# Side-chain swaps in a nanobody against an Hpt domain-containing protein

A lone methionine stood out among the many charged side chains at a helical site on the target, an Hpt domain-containing protein from Enterobacterales. All structures and binding effects below were model predictions, and experiments might show otherwise.

Target sequence: MSDPSFFQRFYVALEAYLQQAETEVRNGNLSAACKIAHKMLGLCQLFGTAEQTALCEQAENSQSLPNLRMILGDLRKMLTDNKSDRQ

Starting nanobody: QVQLVESGGGLVQAGGSLRLSCAASGFTGPINRMAWYRQAPGKEREWVAAIFISDGVAKYADSVKGRFTISRDNAKNTVYLQMNSLKPEDTAVYYCYVSSEDSYWGQGTQVTVSA

Here is the predicted structure of the unmutated complex.
């Protein structure tokens, strides 16, 4: 049985990490962005969906800023859709 | 105009196999990821598998690992889902999905697995 406050805290935390990773990508910092993606992966493995986890795995292992930006964009789109459903 | 054309659905006995195809066309920007989702009657749509275009890495939902294989044709924007060892719980409408500048969905193809 899911606890709505757990989902809210999870999505708030995931959103915060995503914003940080997006900022590092804008600043050209691939290594820093991938480290944030690793933290996102840990969060998703505990509380996220398999799809969110798969995207975080791909983000962590990205070897280029353009590719990482596309994966983070997919995560952003997914969080926007889920936020609509959960309100 | 973007088009996603799915095919390969049908009726099959449990333990059987099907291969779904999705031909994608009309994209003006880069494609990041191609995926399959499914929706059974009365249930939420669920992610099944994805393939990332930049490196060809495939990812799967736990419920289908070892039974389903996602692949793509390197010369085309066509993605496949090979479904083996099918179970009645795999019965669903299967949707092709493409992530590019936006999210694009196919109309779906029915897969029915009889006991």
């Amino acid at each position: 049985m899911s606890d709505p406050s757990f989902f809210q805290r999870f999505y708030v935390a995931l959103e915060a990490y995503l914003q940080q990773a997006e900022t590092e990508v804008r600043n050209g910092n691939l290594s820093a962005a991938c480290k944030i993606a690793h933290k996102m992966l840990g969060l998703c493995q505990l509380f996220g969906t398999a799809e969110q986890t798969a995207l975080c795995e791909q983000a962590e292992n990205s070897q280029s800023l353009p590719n990482l930006r596309m994966i983070l964009g997919d995560l952003r789109k997914m969080l926007t859709d889920n936020k609509s459903d959960r309100q | 105009q973007v088009q996603l054309v799915e095919s390969g659905g049908g009726l099959v006995q449990a333990g059987g196999s099907l291969r779904l195809s999705c031909a994608a066309s009309g994209f003006t920007g880069p494609i990041n990821r191609m995926a399959w989702y499914r929706q059974a009657p009365g249930k939420e749509r669920e992610w099944v598998a994805a393939i990332f275009i930049s490196d060809g890495v495939a990812k799967y939902a736990d419920s289908v690992k070892g039974r389903f294989t996602i692949s793509r044709d390197n010369a085309k924007n066509t993605v496949y889902l090979q479904m083996n060892s099918l179970k009645p719980e795999d019965t669903a409408v299967y949707y092709c999905y493409v992530s590019s500048e936006d999210s694009y969905w196919g109309q779906g193809t029915q897969v029915t697995v009889s006991a």

Numbering ran sequentially along each chain, without an antibody scheme, and residues belonged to the nanobody unless marked as the target's. Each design was built on the best so far, the incumbent.

## Design 1: F52R, S99A, E101M

F52 in CDR2 had rested against target L55 and Q58. In CDR3, S99 had hydrogen-bonded to target D74 and K77, and E101 had grazed that lysine. By the model's reckoning, the variant was a far weaker binder than the incumbent. No reliable pose emerged. Placing arginine's charge beside a leucine may have hurt, but no swap was isolated.

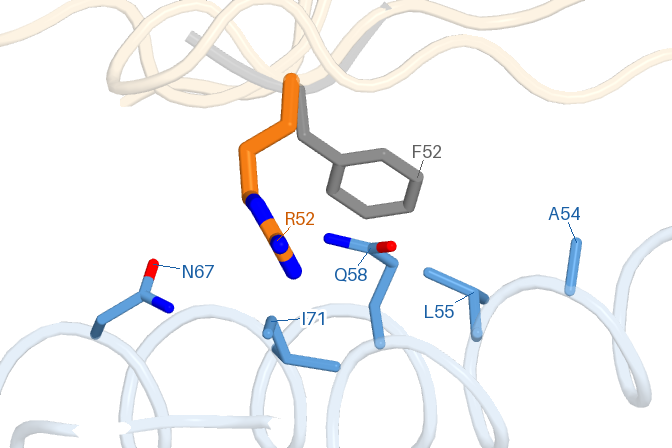
F52R overlaid on the incumbent's pose, with the old side chain gray, the new one orange, and target residues including L55, Q58 and I71 blue. Only one of the repeated predictions is pictured each time, with dashes for its possible hydrogen bonds; the text counts only contacts that most of the models share.

## Design 2: P30Y, F52W, S103R

P30 in CDR1 had leaned on target M70, F52 had covered target L55 and Q58, and S103 in CDR3 had brushed target K77. With these swaps, predicted binding went down sharply. The model could not place the nanobody confidently. Every replacement was larger, so crowding was plausible.

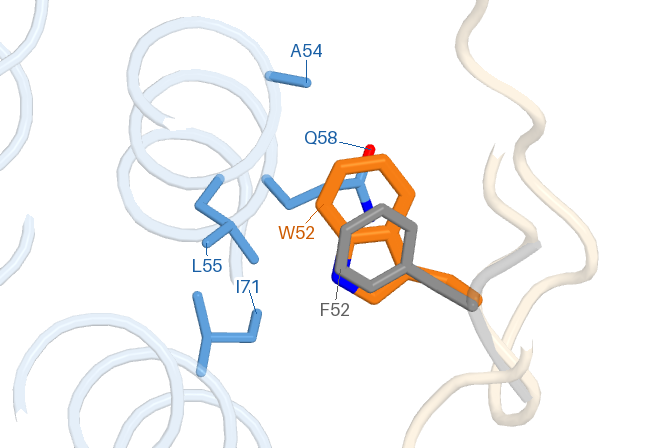
F52W overlaid near target A54, L55, Q58 and I71.

## Design 3: R33I

R33 in CDR1 had formed salt bridges with target E51 and D74 while lying against target L55. R33I greatly weakened modelled binding. The pose became uncertain. Isoleucine could offer hydrophobic contact but neither charge nor reach, suggesting that arginine's link between the acidic residues mattered.

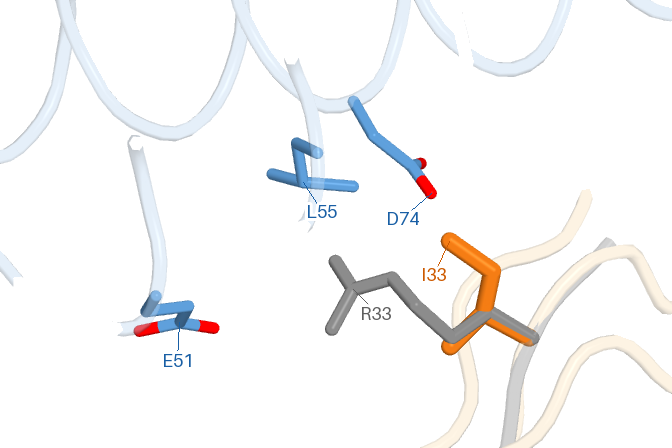
R33I overlaid near target E51, L55 and D74.

## Design 4: S100V

S100 in CDR3 had only skimmed target K77. The sequence containing S100V was predicted to bind far more loosely. It yielded no dependable complex, and so faint a contact did not explain the loss. Branched valine perhaps disturbed the loop's shape.

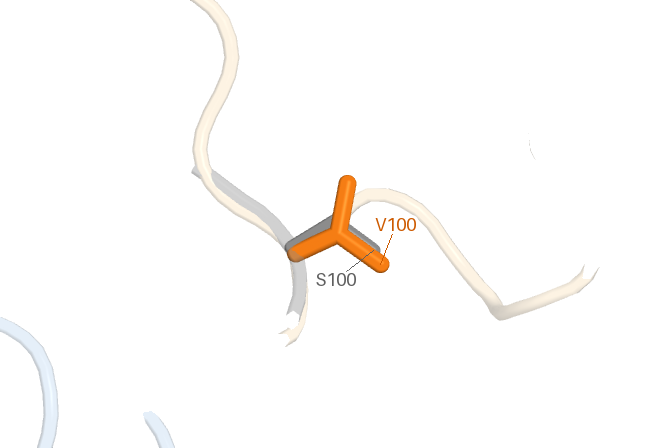
S100V overlaid on the incumbent's pose, with no target residue close enough to draw.

## Design 5: V57E

V57 in CDR2 had sat against target Q58. The model rated the V57E variant a much weaker binder than the incumbent. Its placement was unresolved. The new glutamate may have been repelled by the target's own E57.

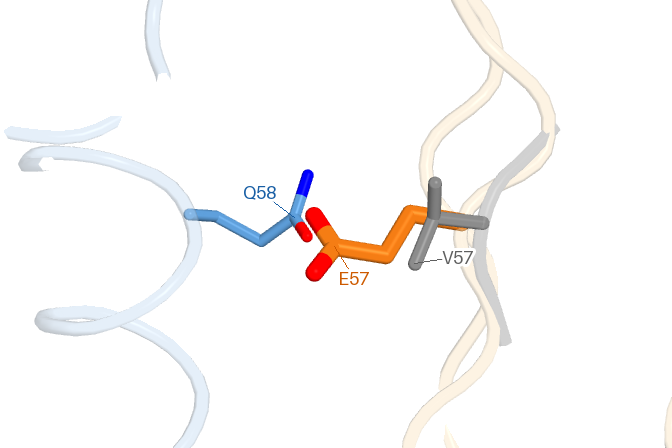
V57E overlaid beside target Q58.

## Design 6: P30L, F52L, S103A

P30 had touched target M70, F52 had met target L55 and Q58, and S103 had scarcely reached target K77. Once these swaps were made, computed binding fell steeply. No convincing pose remained. Leucine kept position 52 hydrophobic but lacked the flat ring, one possible cause among the combined changes.

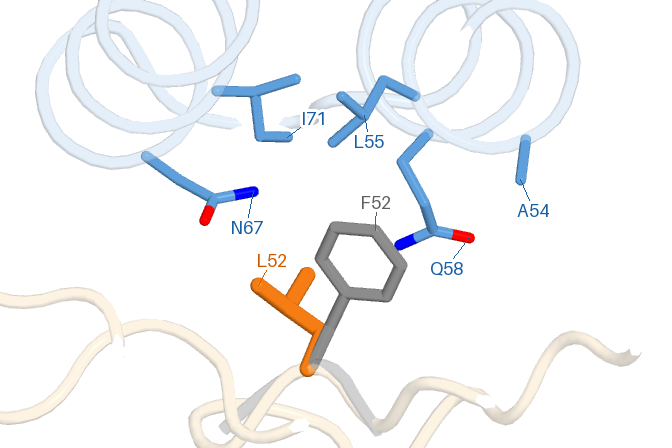
F52L overlaid near target A54, L55, Q58, N67 and I71.

## Design 7: D102E

D102 in CDR3 had made marginal contact with target K77. D102E had essentially no effect on predicted binding, and the starting nanobody remained the incumbent. Glutamate touched the lysine just as lightly, so the same charge on a longer arm apparently added nothing.

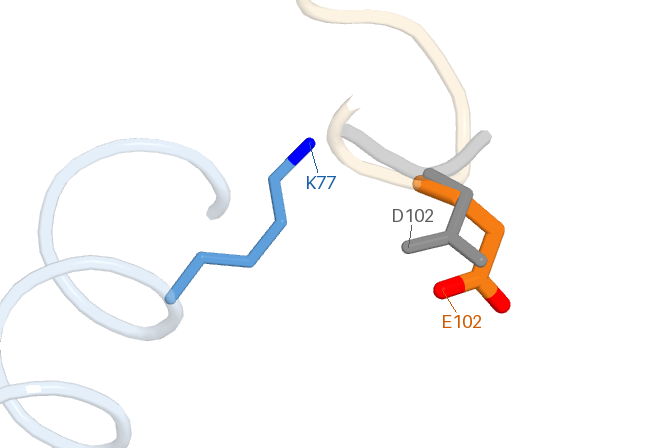
D102E beside target K77.

## Design 8: S54A, D55N, K59Y

In CDR2, S54 had grazed target N67, and D55 had hydrogen-bonded to target Q58. K59 had lain against target A54 and formed a salt bridge with target E57. The sequence containing these swaps bound more tightly in the model and became the incumbent.

Y59 spread across target A54, E57 and Q58, hydrogen-bonding to the latter two. The nanobody's A54 and N55 kept their predecessors' contacts. Elsewhere, S103 gained a hydrogen bond to target K77, while V57 lost its packing against target Q58. Tyrosine's ring and hydroxyl plausibly outweighed the lost salt bridge, although removing D55's charge near an acidic surface could also have helped.

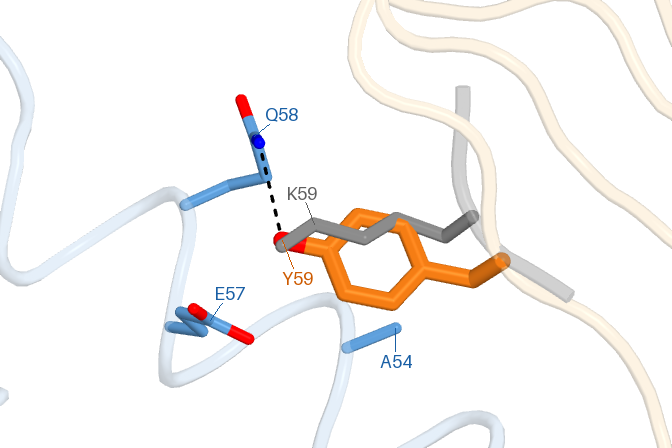
K59Y beside target A54, E57 and Q58.

## Design 9: D102E

In the new incumbent, D102 had still only brushed target K77. By the model's reckoning, the D102E variant was about as good a binder as the incumbent, and it was not kept. The contact stayed faint, again suggesting that the extra length mattered little.

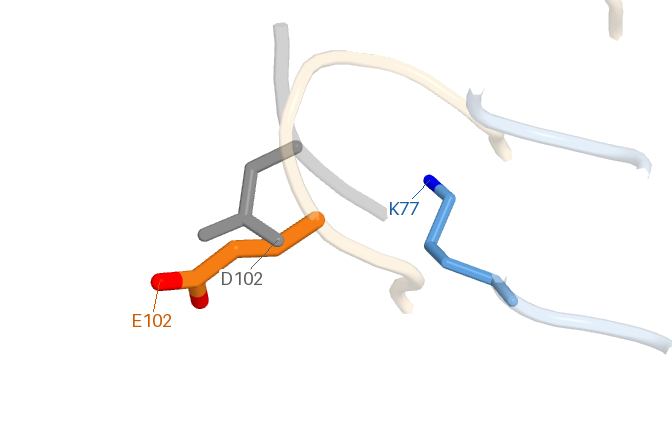
The repeated D102E swap beside target K77.

## Design 10: G56D, S103G

G56 in CDR2 had lacked any consistent target contact, while S103 had hydrogen-bonded to target K77. With both swaps, predicted binding went up, and the pair was carried forward. D56 found no steady partner, and G103 only grazed the lysine. The contacts did not explain the gain, which perhaps came from altered loop conformations.

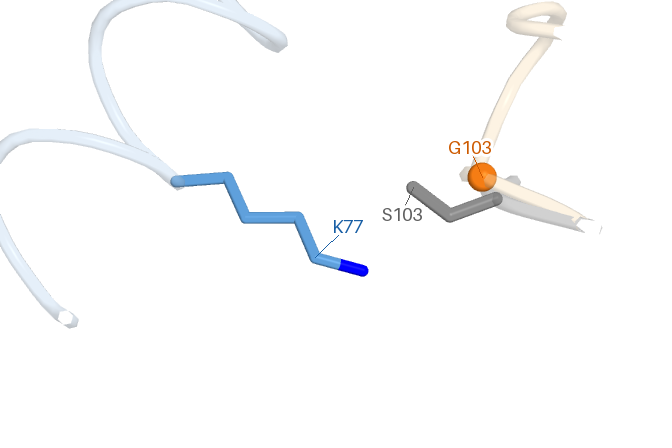
S103G beside target K77.

## Design 11: F52Y

F52 had by now nestled against target A54, L55 and Q58. F52Y severely weakened computed binding. Tyrosine retained target L55 and Q58 but lost target A54. Only a hydroxyl had been added, so this partly hydrophobic patch probably had little tolerance for extra length or polarity.

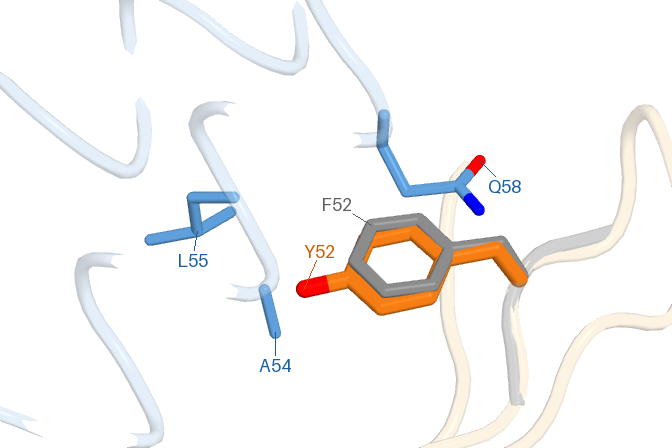
F52Y beside target A54, L55 and Q58.

## Design 12: I31F, F52L, Y59W

I31 in CDR1 had made no lasting target contact, and F52 had covered target A54, L55 and Q58. Y59 had lain along target A54, E57 and Q58, hydrogen-bonding to the glutamine. The sequence containing these swaps was predicted to bind much more loosely. No trustworthy pose emerged. Replacing both aromatic side chains may have spoiled the fit against that helix.

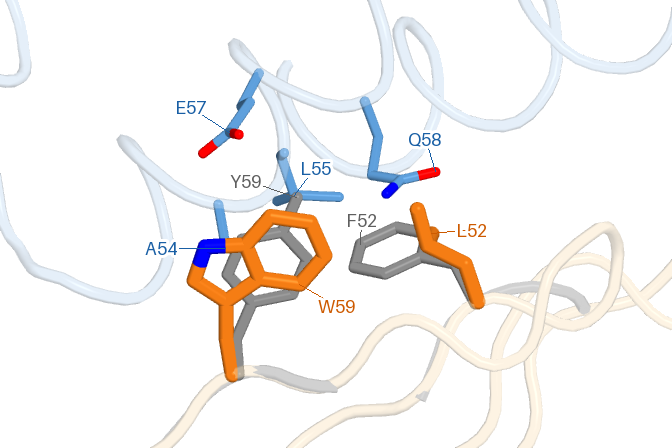
Y59W and F52L overlaid near target A54, L55, E57 and Q58.

## Design 13: Y59N, S99A

Y59 had spanned target A54, E57 and Q58, and S99 had hydrogen-bonded to target D74. The model judged this variant a far weaker binder than the incumbent. Its contacts could not be assigned reliably. Asparagine lacked the broad ring and alanine the hydroxyl, and either loss could have contributed.

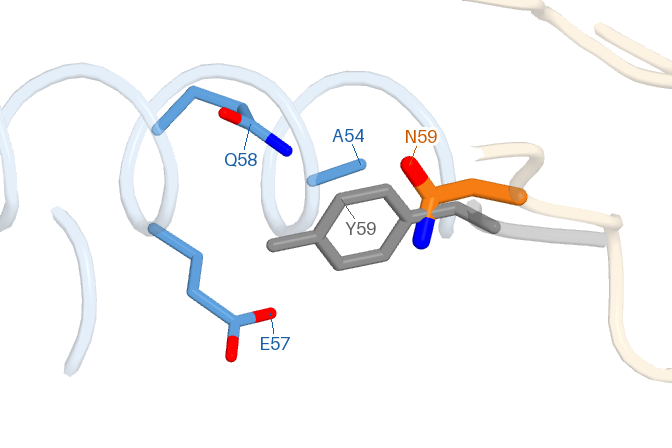
Y59N beside target A54, E57 and Q58.

## Design 14: N32S

N32 in CDR1 had pressed against target M70 and hydrogen-bonded to target D74. With N32S, modelled binding went up, and this design became the incumbent. Serine kept the methionine contact but lost the hydrogen bond, so contacts alone did not account for the improvement. A smaller side chain may have fitted more comfortably.

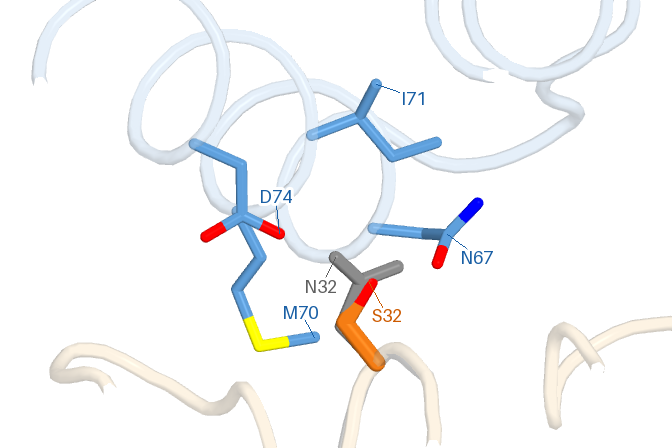
N32S beside target N67, M70, I71 and D74.

## Design 15: I31Y, S32W, S99Y

I31 had skimmed target M70, S32 had rested on it, and S99 had hydrogen-bonded to target D74. Together the swaps greatly weakened predicted binding. The model settled on no clear arrangement. Three bulky aromatic side chains probably crowded the approach to this helix.

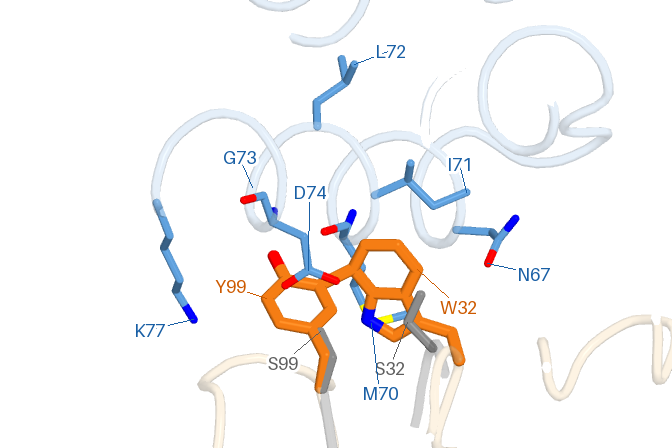
S99Y and S32W overlaid near target residues including M70, I71, D74 and K77.

## Design 16: S99D, G103L

S99 had hydrogen-bonded to target D74, and G103 had lightly touched target K77. The sequence containing both swaps bound far more loosely in the model. Its pose was unreliable. Aspartate likely faced repulsion from target D74, though leucine could also have constrained CDR3.

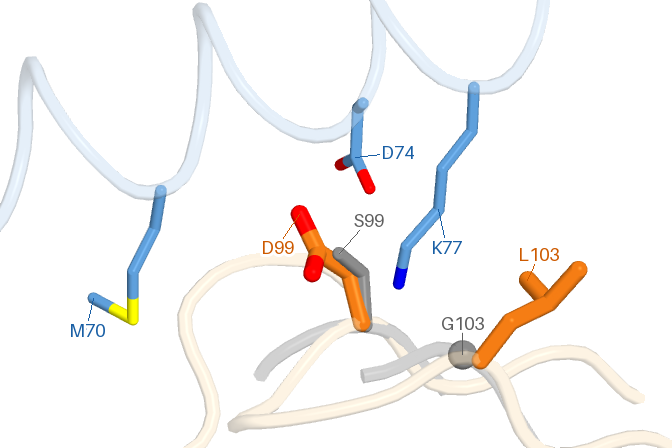
S99D and G103L overlaid near target M70, D74 and K77.

## Design 17: P30V, Y59P

P30 had leaned on target M70. Y59 had covered target A54, E57 and Q58, hydrogen-bonding to the latter two. By the model's reckoning, the variant was a weaker binder than the incumbent. V30 preserved the methionine contact, whereas P59 reached only target A54, making the missing tyrosine the likelier cause.

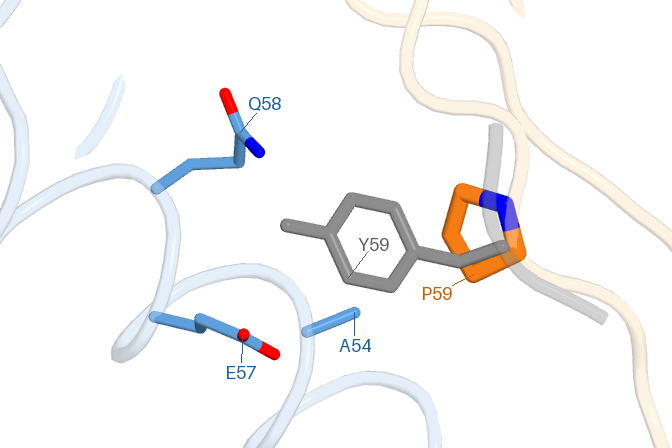
Y59P beside target A54, E57 and Q58.

## Design 18: Y59K, Y97N

Y59 had engaged target A54, E57 and Q58, while Y97 in CDR3 had just reached target D74. With these swaps, predicted binding dropped sharply. No credible pose resulted. Lysine at 59 had supported a pose in the starting nanobody, so Y97N may have added to the damage, perhaps by unsettling the base of CDR3.

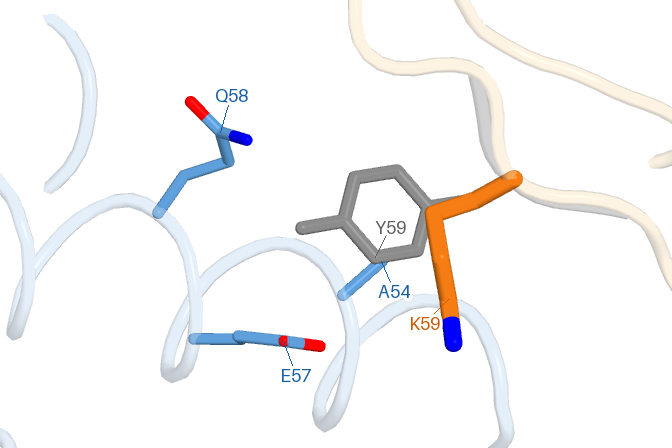
Y59K overlaid near target A54, E57 and Q58.

## The final sequence

Design 14 was the best overall, carrying N32S, S54A, D55N, G56D, K59Y and S103G. It was predicted to bind far better than the starting nanobody, with a confidently modelled interface.

Final nanobody: QVQLVESGGGLVQAGGSLRLSCAASGFTGPISRMAWYRQAPGKEREWVAAIFIANDVAYYADSVKGRFTISRDNAKNTVYLQMNSLKPEDTAVYYCYVSSEDGYWGQGTQVTVSA

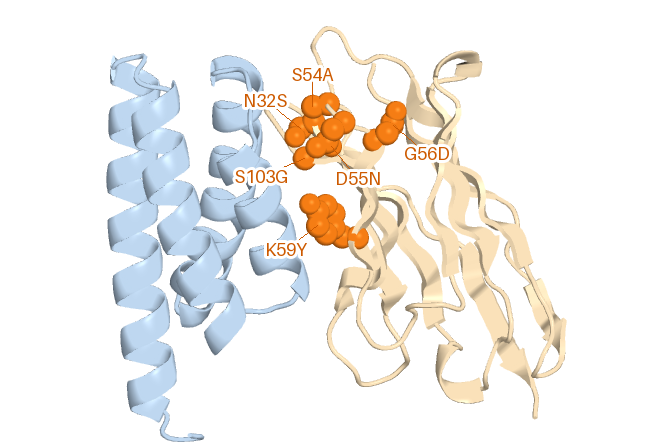
The whole final complex, with the target pale blue, the nanobody pale orange and side chains differing from the start as orange spheres.

## What the predictions favored for this target

The predictions favored a long, positive side chain at 33, where arginine bridged target E51 and D74, and phenylalanine at 52, against target A54, L55 and Q58. Single swaps at either position were very costly. Tyrosine at 59 and asparagine at 55 supplied hydrogen bonds around target E57 and Q58, although neither was tested alone. Framework Y37 hydrogen-bonded to target E51, and W47 lay against target A50 and E51, but neither was varied.

Near target M70 and D74, the favored side chains were compact: P30 and S32 against the methionine, and S99 offering its hydroxyl to the aspartate. Acidic CDR3 residues completed the final interface, with salt bridges from E101 to target R69 and from D102 to target K77. Glutamate had served about equally well at 102 in earlier incumbents.

The clearest swaps to avoid were R33I, F52Y, V57E and S100V, each of which sharply reduced predicted binding by itself. Combined swaps argued more tentatively against other replacements at 52 or 59, bulky rings at 30 to 32, and giving up the serine at 99.